A phenylalanine sits on a helix of RelE, an addiction module toxin from Cyclobacteriaceae, with greasy neighbours and acidic side chains close by. This mixed surface is the target for our nanobody.

The target: MKVNVQLSKEAENDVLESFRWYESAKKGLGDEFLERLDFALNVIGENPVAYSFRYKKLVRAYPMNQFPFLILYIVKEGFVDVISIFHTSQNPKVWKKRI

The starting nanobody: EVQLVESGGGLVQAGDSLRLSCTASGRTLNIYYMAWFRQAPGKEREFVSVIRWLSGRTDYADSVRGRFSISADSAKNTVYLQMNSLKPEDTAVYYCAVKLPGSGRPNVRSGIGLHWGQGTQVTVSS

Predicted complex (target, then binder):
């Protein structure tokens, strides 16, 4: 049974920032990023507990294909809460303060 | 949750123009794309046009390319379909649709995983 996947406000802002960066780098690349993200969110919703914990048996990470991002999420009652769309070169503190 | 309200349908003569609009309630950061589909009597719902919300890139069914134009006003969460040179075969109920992130498999032309409006009737008399 597919679980509802929701992006936090901060994760939505992460998406917008990443989209803008890729689209400015190459026309159409921002759309490609969104397509890979959408695929990943669907996969997470199909089996949220399939991916390893990244932090304190709470935050799980899904590594995106083709883009250097982790989707960081928490499995909650009845839904998945995506807390960050995290570029792997950034300081993890960026998302740890969102917990 | 997103809700869609279409408007602008009506009865027109062949060769006329008509502009449909569709307003989404909800957060625009959750919208991946918005699209128009149509369903003529006795036929399956078919893809008409799509606009990708953030990039503004558009696509059209071959039957309407060059005659129809999709656009968006992101400040108003509204998508438009400008329909020019209308033909009797354009007669259909026109549906607005939206794709939210992670709400299904990404296949804009199939309509799978889309959230739908109630539709607006367009009738083109000869």
């Amino acid at each position: 049974m597919k679980v509802n996947v929701q992006l936090s406000k901060e994760a939505e802002n992460d998406v917008l920032e990443s989209f803008r960066w890729y689209e400015s780098a190459k026309k159409g690349l921002g759309d490609e990023f969104l397509e890979r993200l959408d695929f990943a969110l669907n996969v997470i919703g199909e089996n949220p507990v399939a991916y390893s914990f990244r932090y304190k048996k709470l935050v799980r990470a899904y590594p995106m294909n083709q883009f250097p991002f982790l989707i960081l999420y928490i499995v909650k009652e009845g839904f998945v809460d995506v807390i960050s769309i995290f570029h792997t070169s950034q300081n993890p503190k960026v998302w740890k303060k969102r917990i | 949750e997103v809700q869609l309200v279409e408007s602008g349908g009506g009865l027109v003569q062949a060769g006329d123009s008509l502009r449909l609009s569709c307003t989404a309630s909800g957060r625009t950061l959750n919208i991946y794309y918005m699209a128009w589909f149509r369903q003529a009597p006795g036929k399956e719902r078919e893809f008409v046009s799509v606009i990708r919300w953030l990039s503004g890139r558009t696509d059209y069914a071959d039957s309407v390319r060059g005659r129809f134009s999709i656009s968006a006003d992101s400040a108003k969460n509204t998508v438009y379909l400008q329909m020019n040179s209308l033909k009797p075969e354009d007669t259909a109920v026109y549906y607005c649709a939206v794709k939210l992130p992670g709400s299904g498999r990404p296949n804009v032309r199939s309509g799978i995983g889309l959230h739908w409006g109630q539709g607006t009737q367009v009738t083109v008399s000869s």

Every structure and outcome here is a computer prediction, not a measurement. Numbering runs sequentially along each chain, without an antibody scheme. Mutations are always in the nanobody, and each mutant is compared with the template, the best design so far.

Problem: Leucine 29, in CDR1, rests against the target's Glu12 and Leu16. Does changing leucine 29 to lysine affect binding?

Solution: Not noticeably, in the prediction. Lys29 forms a salt bridge with Glu12, but the nanobody's Arg27 and Asn30 lose their bonds to that glutamate, so the changes may cancel.

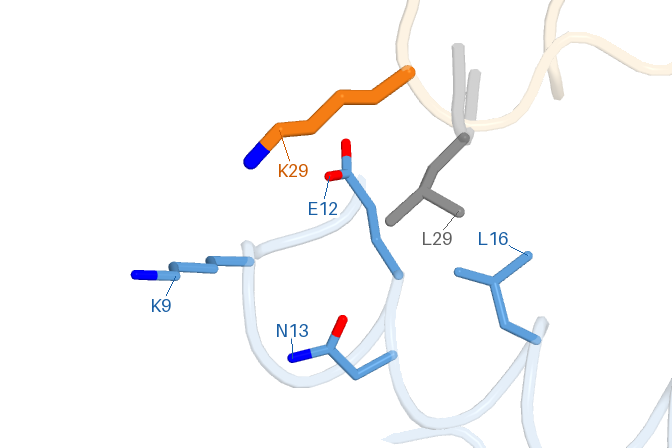
Leucine 29 to lysine near the target's Glu12 and Leu16, with the old side chain gray, the new one orange and target residues blue. Here and below, any dashes link polar atoms that lie close in one sampled model; the text counts only contacts that most of the models share.

Problem: How is binding affected by leucine 29 to glycine, which removes that side chain?

Solution: Positively, by prediction, and this becomes the template. Gly29 only grazes the target's Glu12, and the same bonds from Arg27 and Asn30 vanish. The contacts don't explain the gain, though glycine may let the loop settle more comfortably.

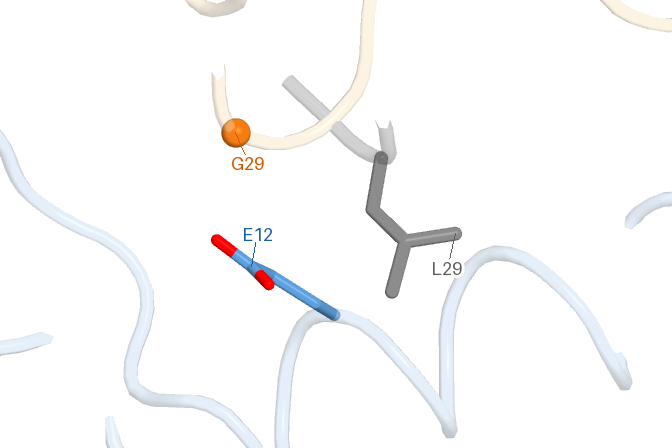
Leucine 29 to glycine beside the target's Glu12, with the old binder laid onto the new pose.

Problem: Tyrosine 32 lies against the target's Leu34 and Asp38, and leucine 54, in CDR2, against its Leu16 and Phe19. What's the verdict on tyrosine 32 to leucine with leucine 54 to tyrosine?

Solution: Predicted to be beneficial, so both are kept. Each position retains its partners, and the nanobody's Arg105 gains a salt bridge to the target's Glu46. An aromatic ring plausibly suits Phe19, but either mutation could be responsible.

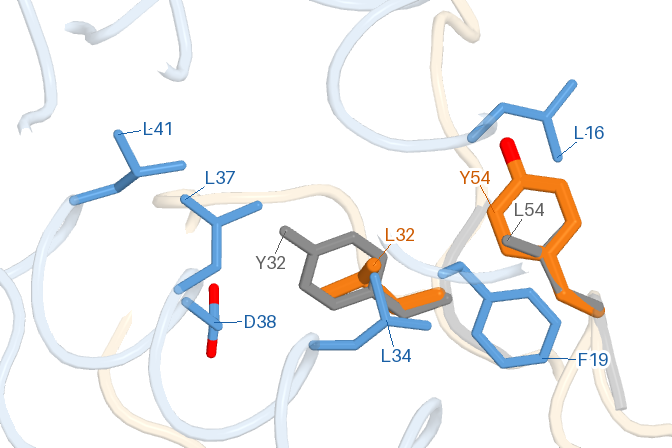
Tyrosine 32 to leucine and leucine 54 to tyrosine, with the target's Leu16, Phe19, Leu34 and Asp38.

Problem: Arginine 57 pairs with the target's Glu23 and Asp31, while glycine 102, in CDR3, hydrogen-bonds through its backbone to the target's Lys2 and Asp38. Do arginine 57 to methionine and glycine 102 to leucine affect binding?

Solution: They seem to: predicted binding weakens sharply, and no reliable pose emerges. Methionine cannot form salt bridges, and leucine may crowd a close backbone approach.

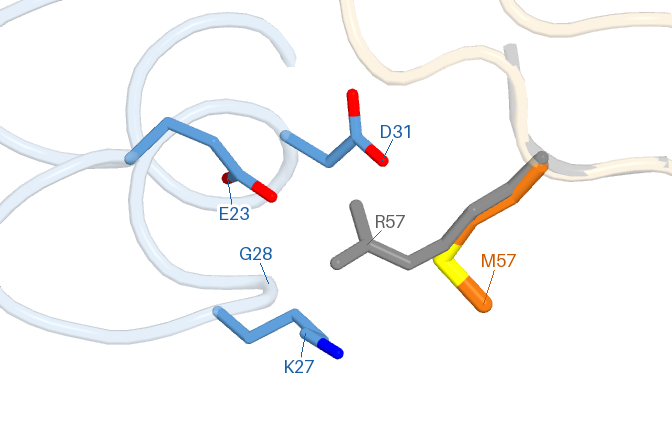
Arginine 57 to methionine near the target's Glu23 and Asp31, laid onto the earlier design's pose.

Problem: Asparagine 30 now touches the target's Glu12 and Val15, bonding to the former's backbone. How is binding affected by asparagine 30 to serine?

Solution: It isn't, really, in the model. Ser30 merely brushes the target's Leu7 and Glu12, while the nanobody's Pro101 settles against Leu7. The asparagine's hydrogen bond looks dispensable, but the template stands.

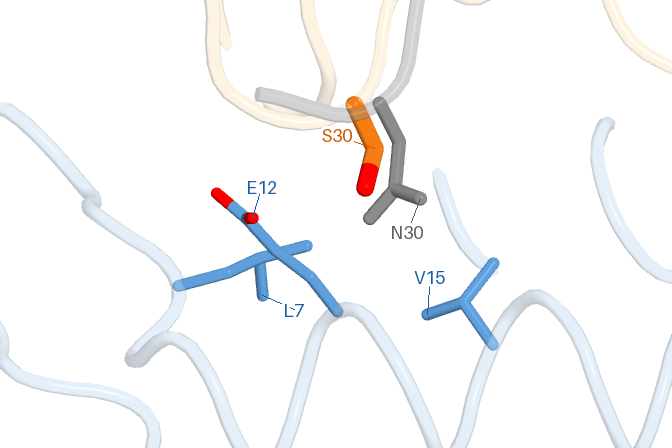
Asparagine 30 to serine, with the target's Leu7, Glu12 and Val15.

Problem: Proline 101 skims the target's Val5, Leu7, Asp38 and Leu41. What's the verdict on proline 101 to alanine, together with the acid-binding arginine 57 to isoleucine?

Solution: Detrimental, as computed. Ile57 hardly reaches the target's Asp31, Ala101 makes only faint contacts, and the nanobody's Asn30 stops packing against Glu12. The missing salt bridges are a likely cost, though alanine may contribute.

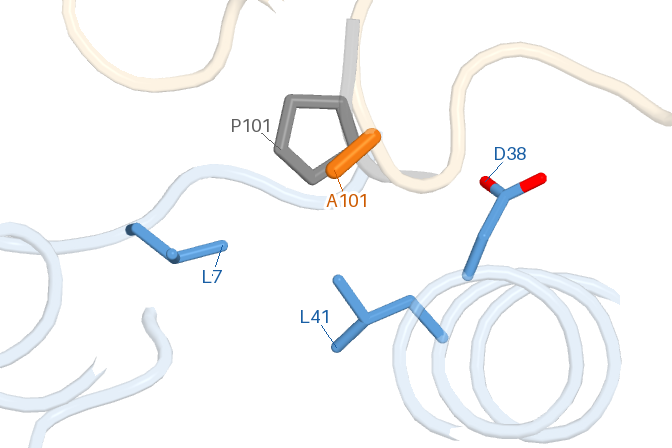
Proline 101 to alanine, with the target's Leu7, Asp38 and Leu41.

Problem: Tyrosine 54 covers the target's Leu16 and Phe19. Does tyrosine 54 to glutamate affect binding?

Solution: It seems to: predicted binding falls steeply, with no trustworthy pose. Leucine and tyrosine both fit here, so the likely trouble is putting a charge against a greasy patch that cannot compensate for its lost water.

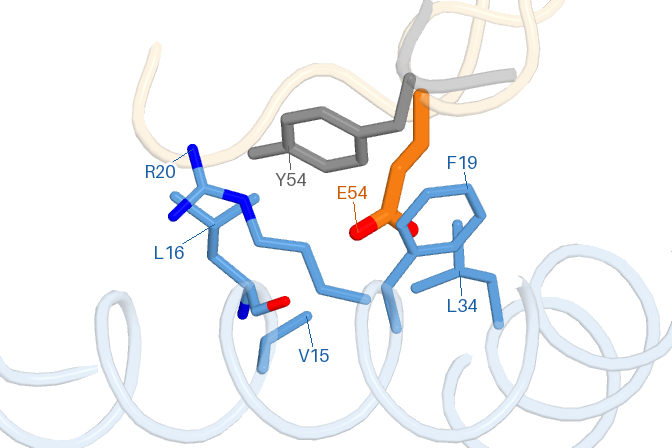
Tyrosine 54 to glutamate near the target's Leu16 and Phe19, laid onto the earlier design's pose.

Problem: Serine 103 lightly touches the target's Lys2, Asp38 and Asn42, and arginine 105 lies along Asn42 and pairs with Glu46. How is binding affected by serine 103 to arginine with arginine 105 to serine?

Solution: Negatively, the model suggests. Arg103 bonds to the target's Asn4, and the nanobody's Arg27 picks up Leu7 and Glu12. But Ser105 has no lasting contact, and Gly104 loses its backbone bond to the target's Asn42. Moving the charge apparently doesn't replace what it did before.

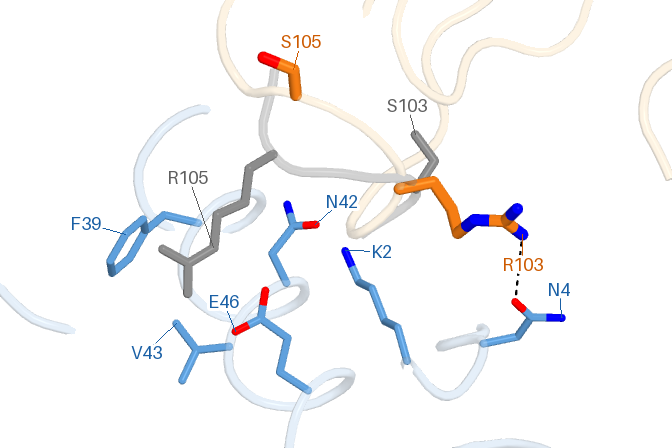
Serine 103 to arginine and arginine 105 to serine, with the target's Asn4, Asn42 and Glu46.

Problem: What's the verdict on glycine 102 to isoleucine with arginine 105 to lysine, at the positions holding the target's Lys2, Asp38 and Glu46?

Solution: Strongly detrimental in the prediction, which finds no convincing pose. Isoleucine may crowd the loop, and lysine, though still positive, lacks arginine's reach and broad hydrogen-bonding tip.

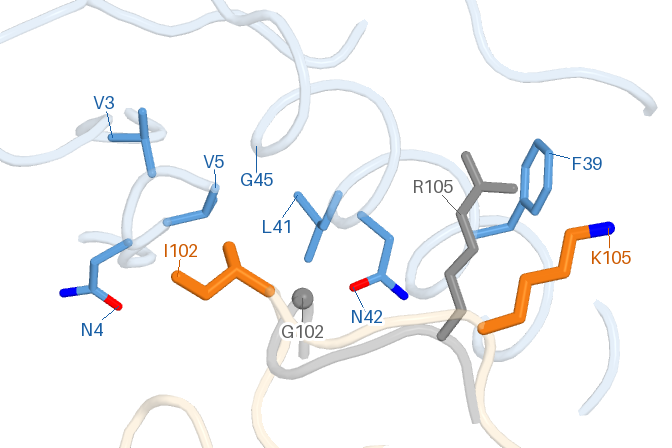
Glycine 102 to isoleucine and arginine 105 to lysine, with the target's Val5, Leu41 and Asn42.

Problem: Glycine 104 bonds through its backbone to the target's Asn42. Does glycine 104 to leucine affect binding?

Solution: It seems to: modelled binding is far weaker. The backbone bond survives, but neighbouring Arg105 loses its salt bridge to the target's Glu46. Glycine may permit a loop shape that aims the arginine at its partner.

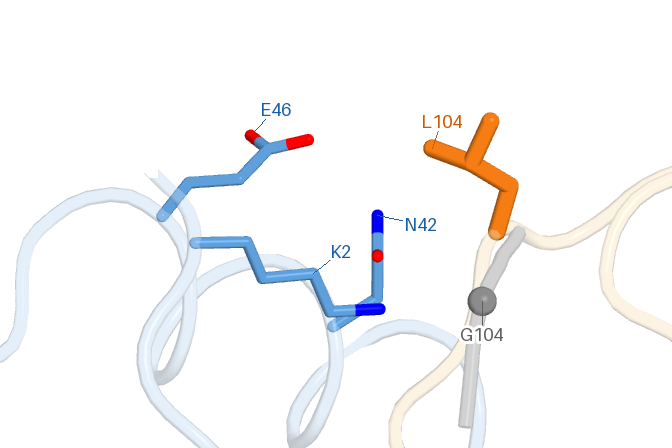
Glycine 104 to leucine, with the target's Lys2, Asn42 and Glu46.

Problem: Serine 55 nestles against the target's Phe19 and hydrogen-bonds to its Asp31. How is binding affected by serine 55 to alanine with arginine 105 to serine, at Glu46's partner?

Solution: Very negatively, by prediction. Ala55 has no hydroxyl to offer Asp31, and Ser105 loses hold of the target. Polar anchors go at both ends of the site, and their shares of the loss can't be separated.

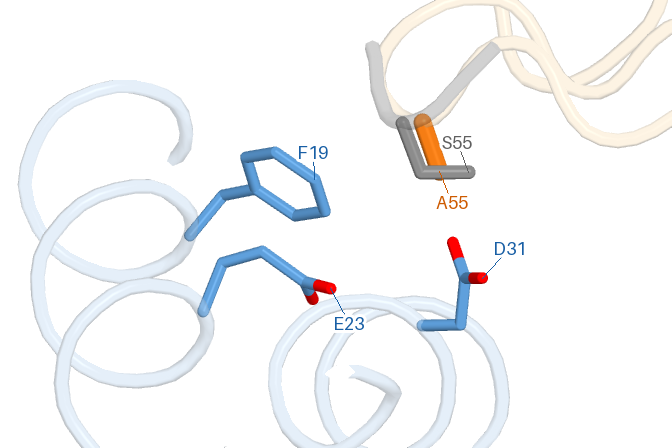
Serine 55 to alanine, with the target's Phe19, Glu23 and Asp31.

Problem: Arginine 27 just grazes the target's Gln6. What's the verdict on arginine 27 to leucine with glycine 102 to aspartate, beside the target's Lys2 and Asp38?

Solution: Severely detrimental, as modelled, with no dependable pose. Asp102 is the likelier cause, since it would add both bulk and a negative charge next to Asp38, but it isn't tested alone.

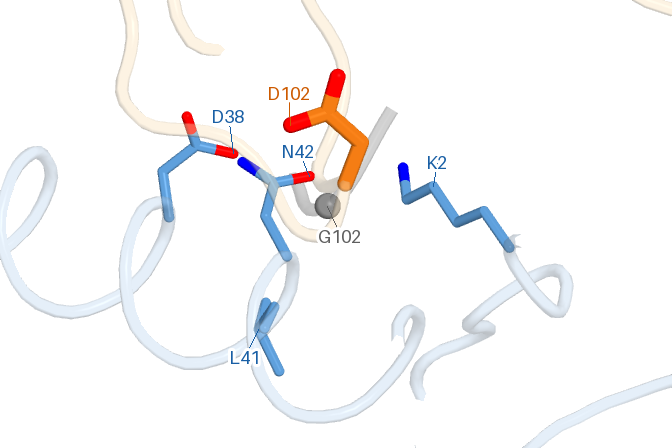
Glycine 102 to aspartate near the target's Lys2 and Asp38, laid onto the earlier design's pose.

Problem: Proline 101 only skims the target around Leu41, and leucine 114 makes no stable contact. Do proline 101 to phenylalanine and leucine 114 to phenylalanine affect binding?

Solution: They seem to: predicted binding improves, and both join the template. Phe101 packs against the target's Val15, Leu34, Leu37, Asp38 and Leu41. The nanobody's Ser103 gains a backbone bond to Asn42, while its Asn30 slips off Glu12. The ring probably fills a hydrophobic hollow that proline left open. Phe114 still makes no stable contact, though an indirect effect is possible.

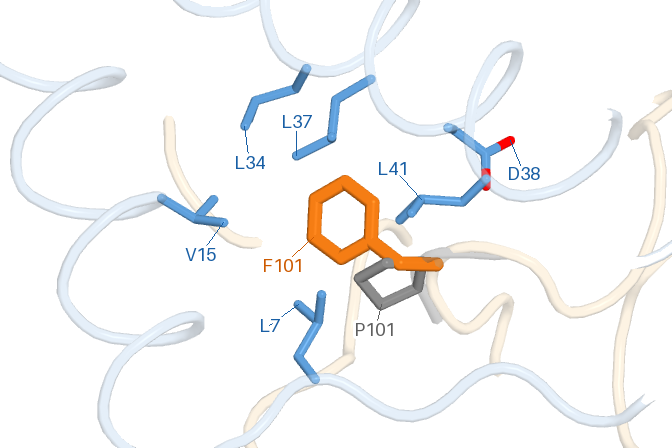
Proline 101 to phenylalanine among the target's Val15, Leu34, Leu37 and Leu41.

Problem: Arginine 27 now rests on the target's Gln6, and serine 55 still bonds to its Asp31. How is binding affected by arginine 27 to lysine with serine 55 to glutamate?

Solution: The predicted effect is strongly negative. Lys27 keeps the Gln6 contact, but Glu55 trades the hydrogen bond for a negative charge near the target's Glu23 and Asp31. Repulsion is a plausible explanation.

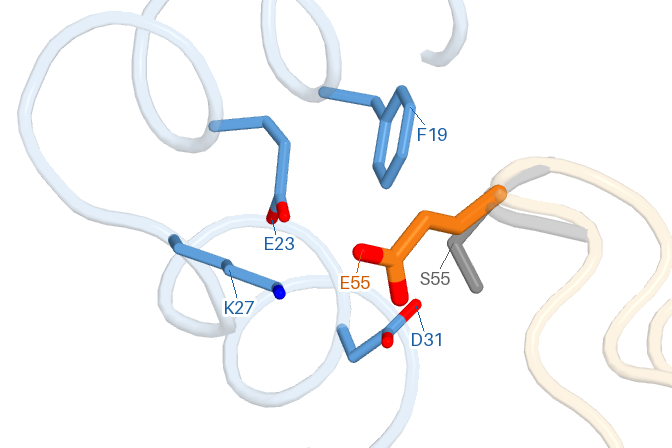
Serine 55 to glutamate, with the target's Phe19, Glu23 and Asp31.

Problem: On this template, glycine 102 and arginine 105 still hold the target's Lys2, Asp38 and Glu46. What's the verdict here on glycine 102 to isoleucine with arginine 105 to lysine?

Solution: Again strongly detrimental by prediction, though this time there is a pose. Ile102 keeps the Asp38 bond and touches the target's Val5 and Leu41, but loses Lys2. Lys105 finds no steady partner, and the nanobody's Arg27 leaves Gln6. The added packing apparently can't pay for these losses.

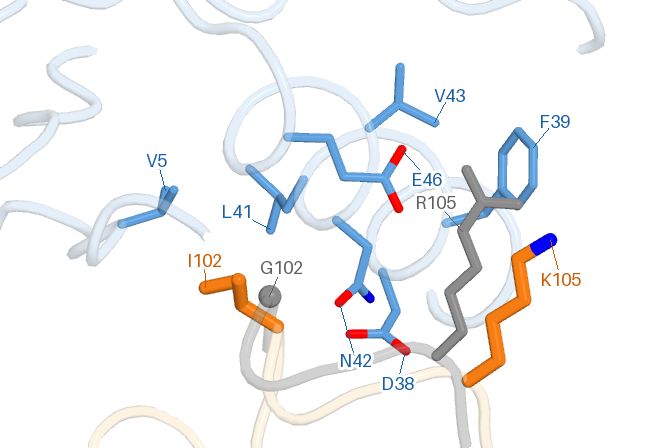
Glycine 102 to isoleucine and arginine 105 to lysine, with the target's Val5, Asp38, Leu41 and Glu46.

Problem: Tyrosine 33 brushes the target's Glu35. Does tyrosine 33 to leucine affect binding when combined with serine 55 to proline, at the bond to Asp31?

Solution: The pair seems to: computed binding drops sharply. Leu33 loses contact, and Pro55 keeps only the target's Phe19. The nanobody's Asn30 gains a bond to Leu7, but its Arg52 lets go of Glu35 and its Phe101 of Val15. Either mutation may have shifted the loops.

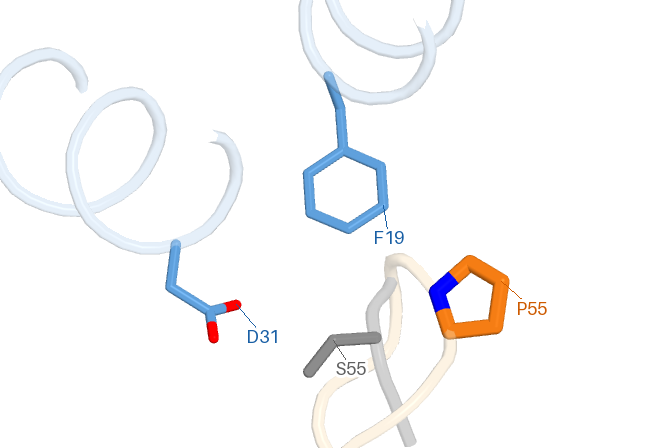
Serine 55 to proline, with the target's Phe19 and Asp31.

Problem: Tyrosine 54 now lies against the target's Val15, Leu16, Phe19 and Leu34. How is binding affected by tyrosine 54 to phenylalanine?

Solution: Hardly at all, in the prediction, so tyrosine stays. Phe54 keeps the same partners, suggesting that the hydrophobic ring does the work and the hydroxyl is optional.

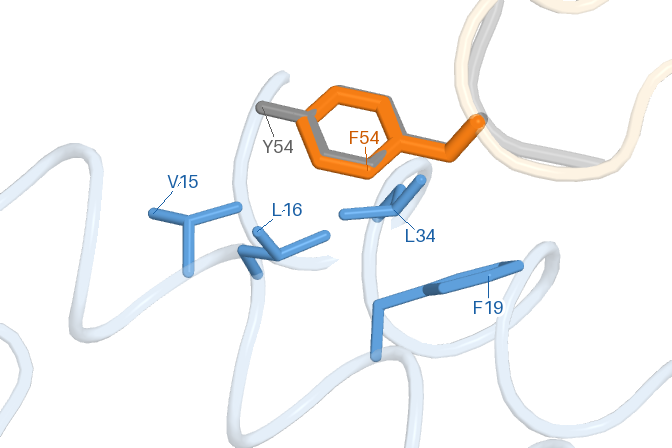
Tyrosine 54 to phenylalanine, with the target's Val15, Leu16, Phe19 and Leu34.

Problem: What's the verdict on serine 55 to arginine with arginine 105 to alanine, at the residues bonding to the target's Asp31 and Glu46?

Solution: Heavily detrimental, as predicted by the model. Arg55 touches the target's Phe19 but forms no salt bridge with the nearby acids, and Ala105 scarcely reaches Asn42. New bonds from the nanobody's Asn30 to the backbone of Val5 and Leu7 don't compensate. An opposite charge presumably helps only if the geometry lets it pair.

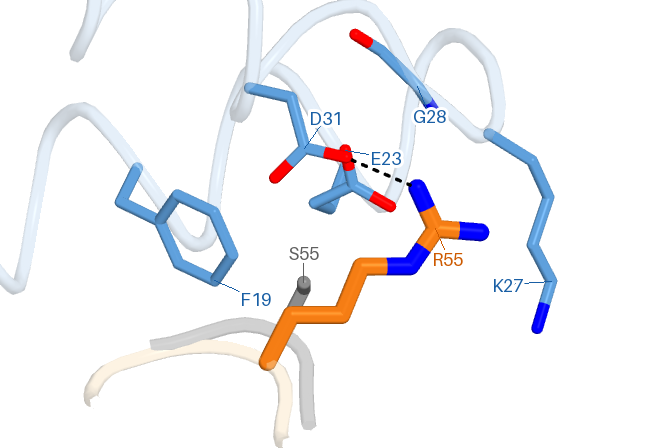
Serine 55 to arginine, with the target's Phe19, Glu23 and Asp31.

Problem: Serine 55 and arginine 57 both grip the target's Asp31. Do serine 55 to leucine and arginine 57 to lysine affect binding?

Solution: They seem to: predicted binding weakens. Leu55 packs against the target's Phe19, Glu23 and Asp31, while Lys57 makes no lasting contact. Asp31 loses both polar partners, which packing probably cannot replace.

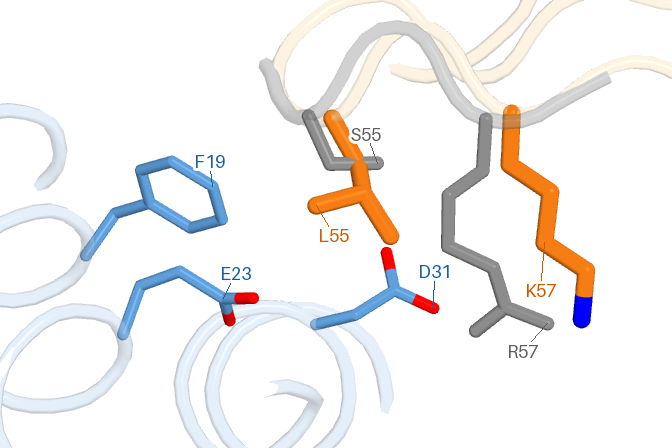
Serine 55 to leucine and arginine 57 to lysine, with the target's Phe19, Glu23 and Asp31.

The best design carries leucine 29 to glycine, tyrosine 32 to leucine, leucine 54 to tyrosine, proline 101 to phenylalanine and leucine 114 to phenylalanine. It is predicted to bind far better than the starting nanobody, with a confidently modelled interface.

Its sequence: EVQLVESGGGLVQAGDSLRLSCTASGRTGNILYMAWFRQAPGKEREFVSVIRWYSGRTDYADSVRGRFSISADSAKNTVYLQMNSLKPEDTAVYYCAVKLFGSGRPNVRSGIGFHWGQGTQVTVSS

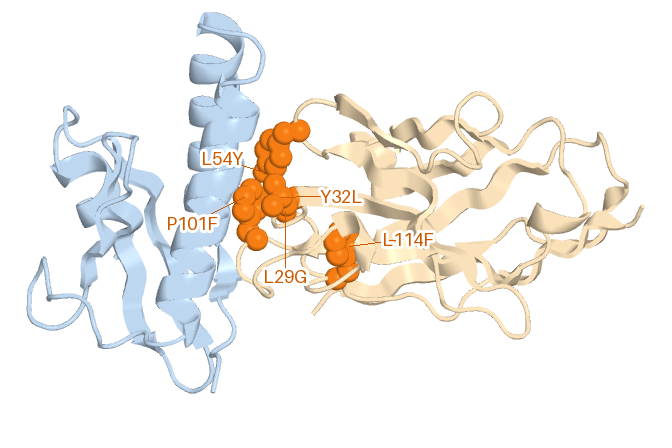
The final complex, with the target pale blue, the nanobody pale orange and side chains that differ from the start as orange spheres.

So what does this target want? The predictions favor hydrophobic side chains over its greasy patch: tyrosine or phenylalanine at nanobody position 54 against the target's Leu16 and Phe19, phenylalanine at 101 among its Val15, Leu34, Leu37 and Leu41, and leucine at 32 beside its Leu34.

Around that core, they favor well-placed partners for the target's acids: the nanobody's Ser55 and Arg57 for Asp31, Arg52 for Glu35, Lys99 for Asp38 and Arg105 for Glu46. They also favor glycines at 102 and 104, where the CDR3 backbone bonds directly to the target. Position 30 looks more forgiving, and 29 does best with no side chain.

The predictions disfavor negative charge at 54, 55 or 102, bulk at the CDR3 glycines, and replacing Arg57 or Arg105, even with lysine. Of these warnings, only those for 54 and 104 rest on single mutations, so the others are less certain.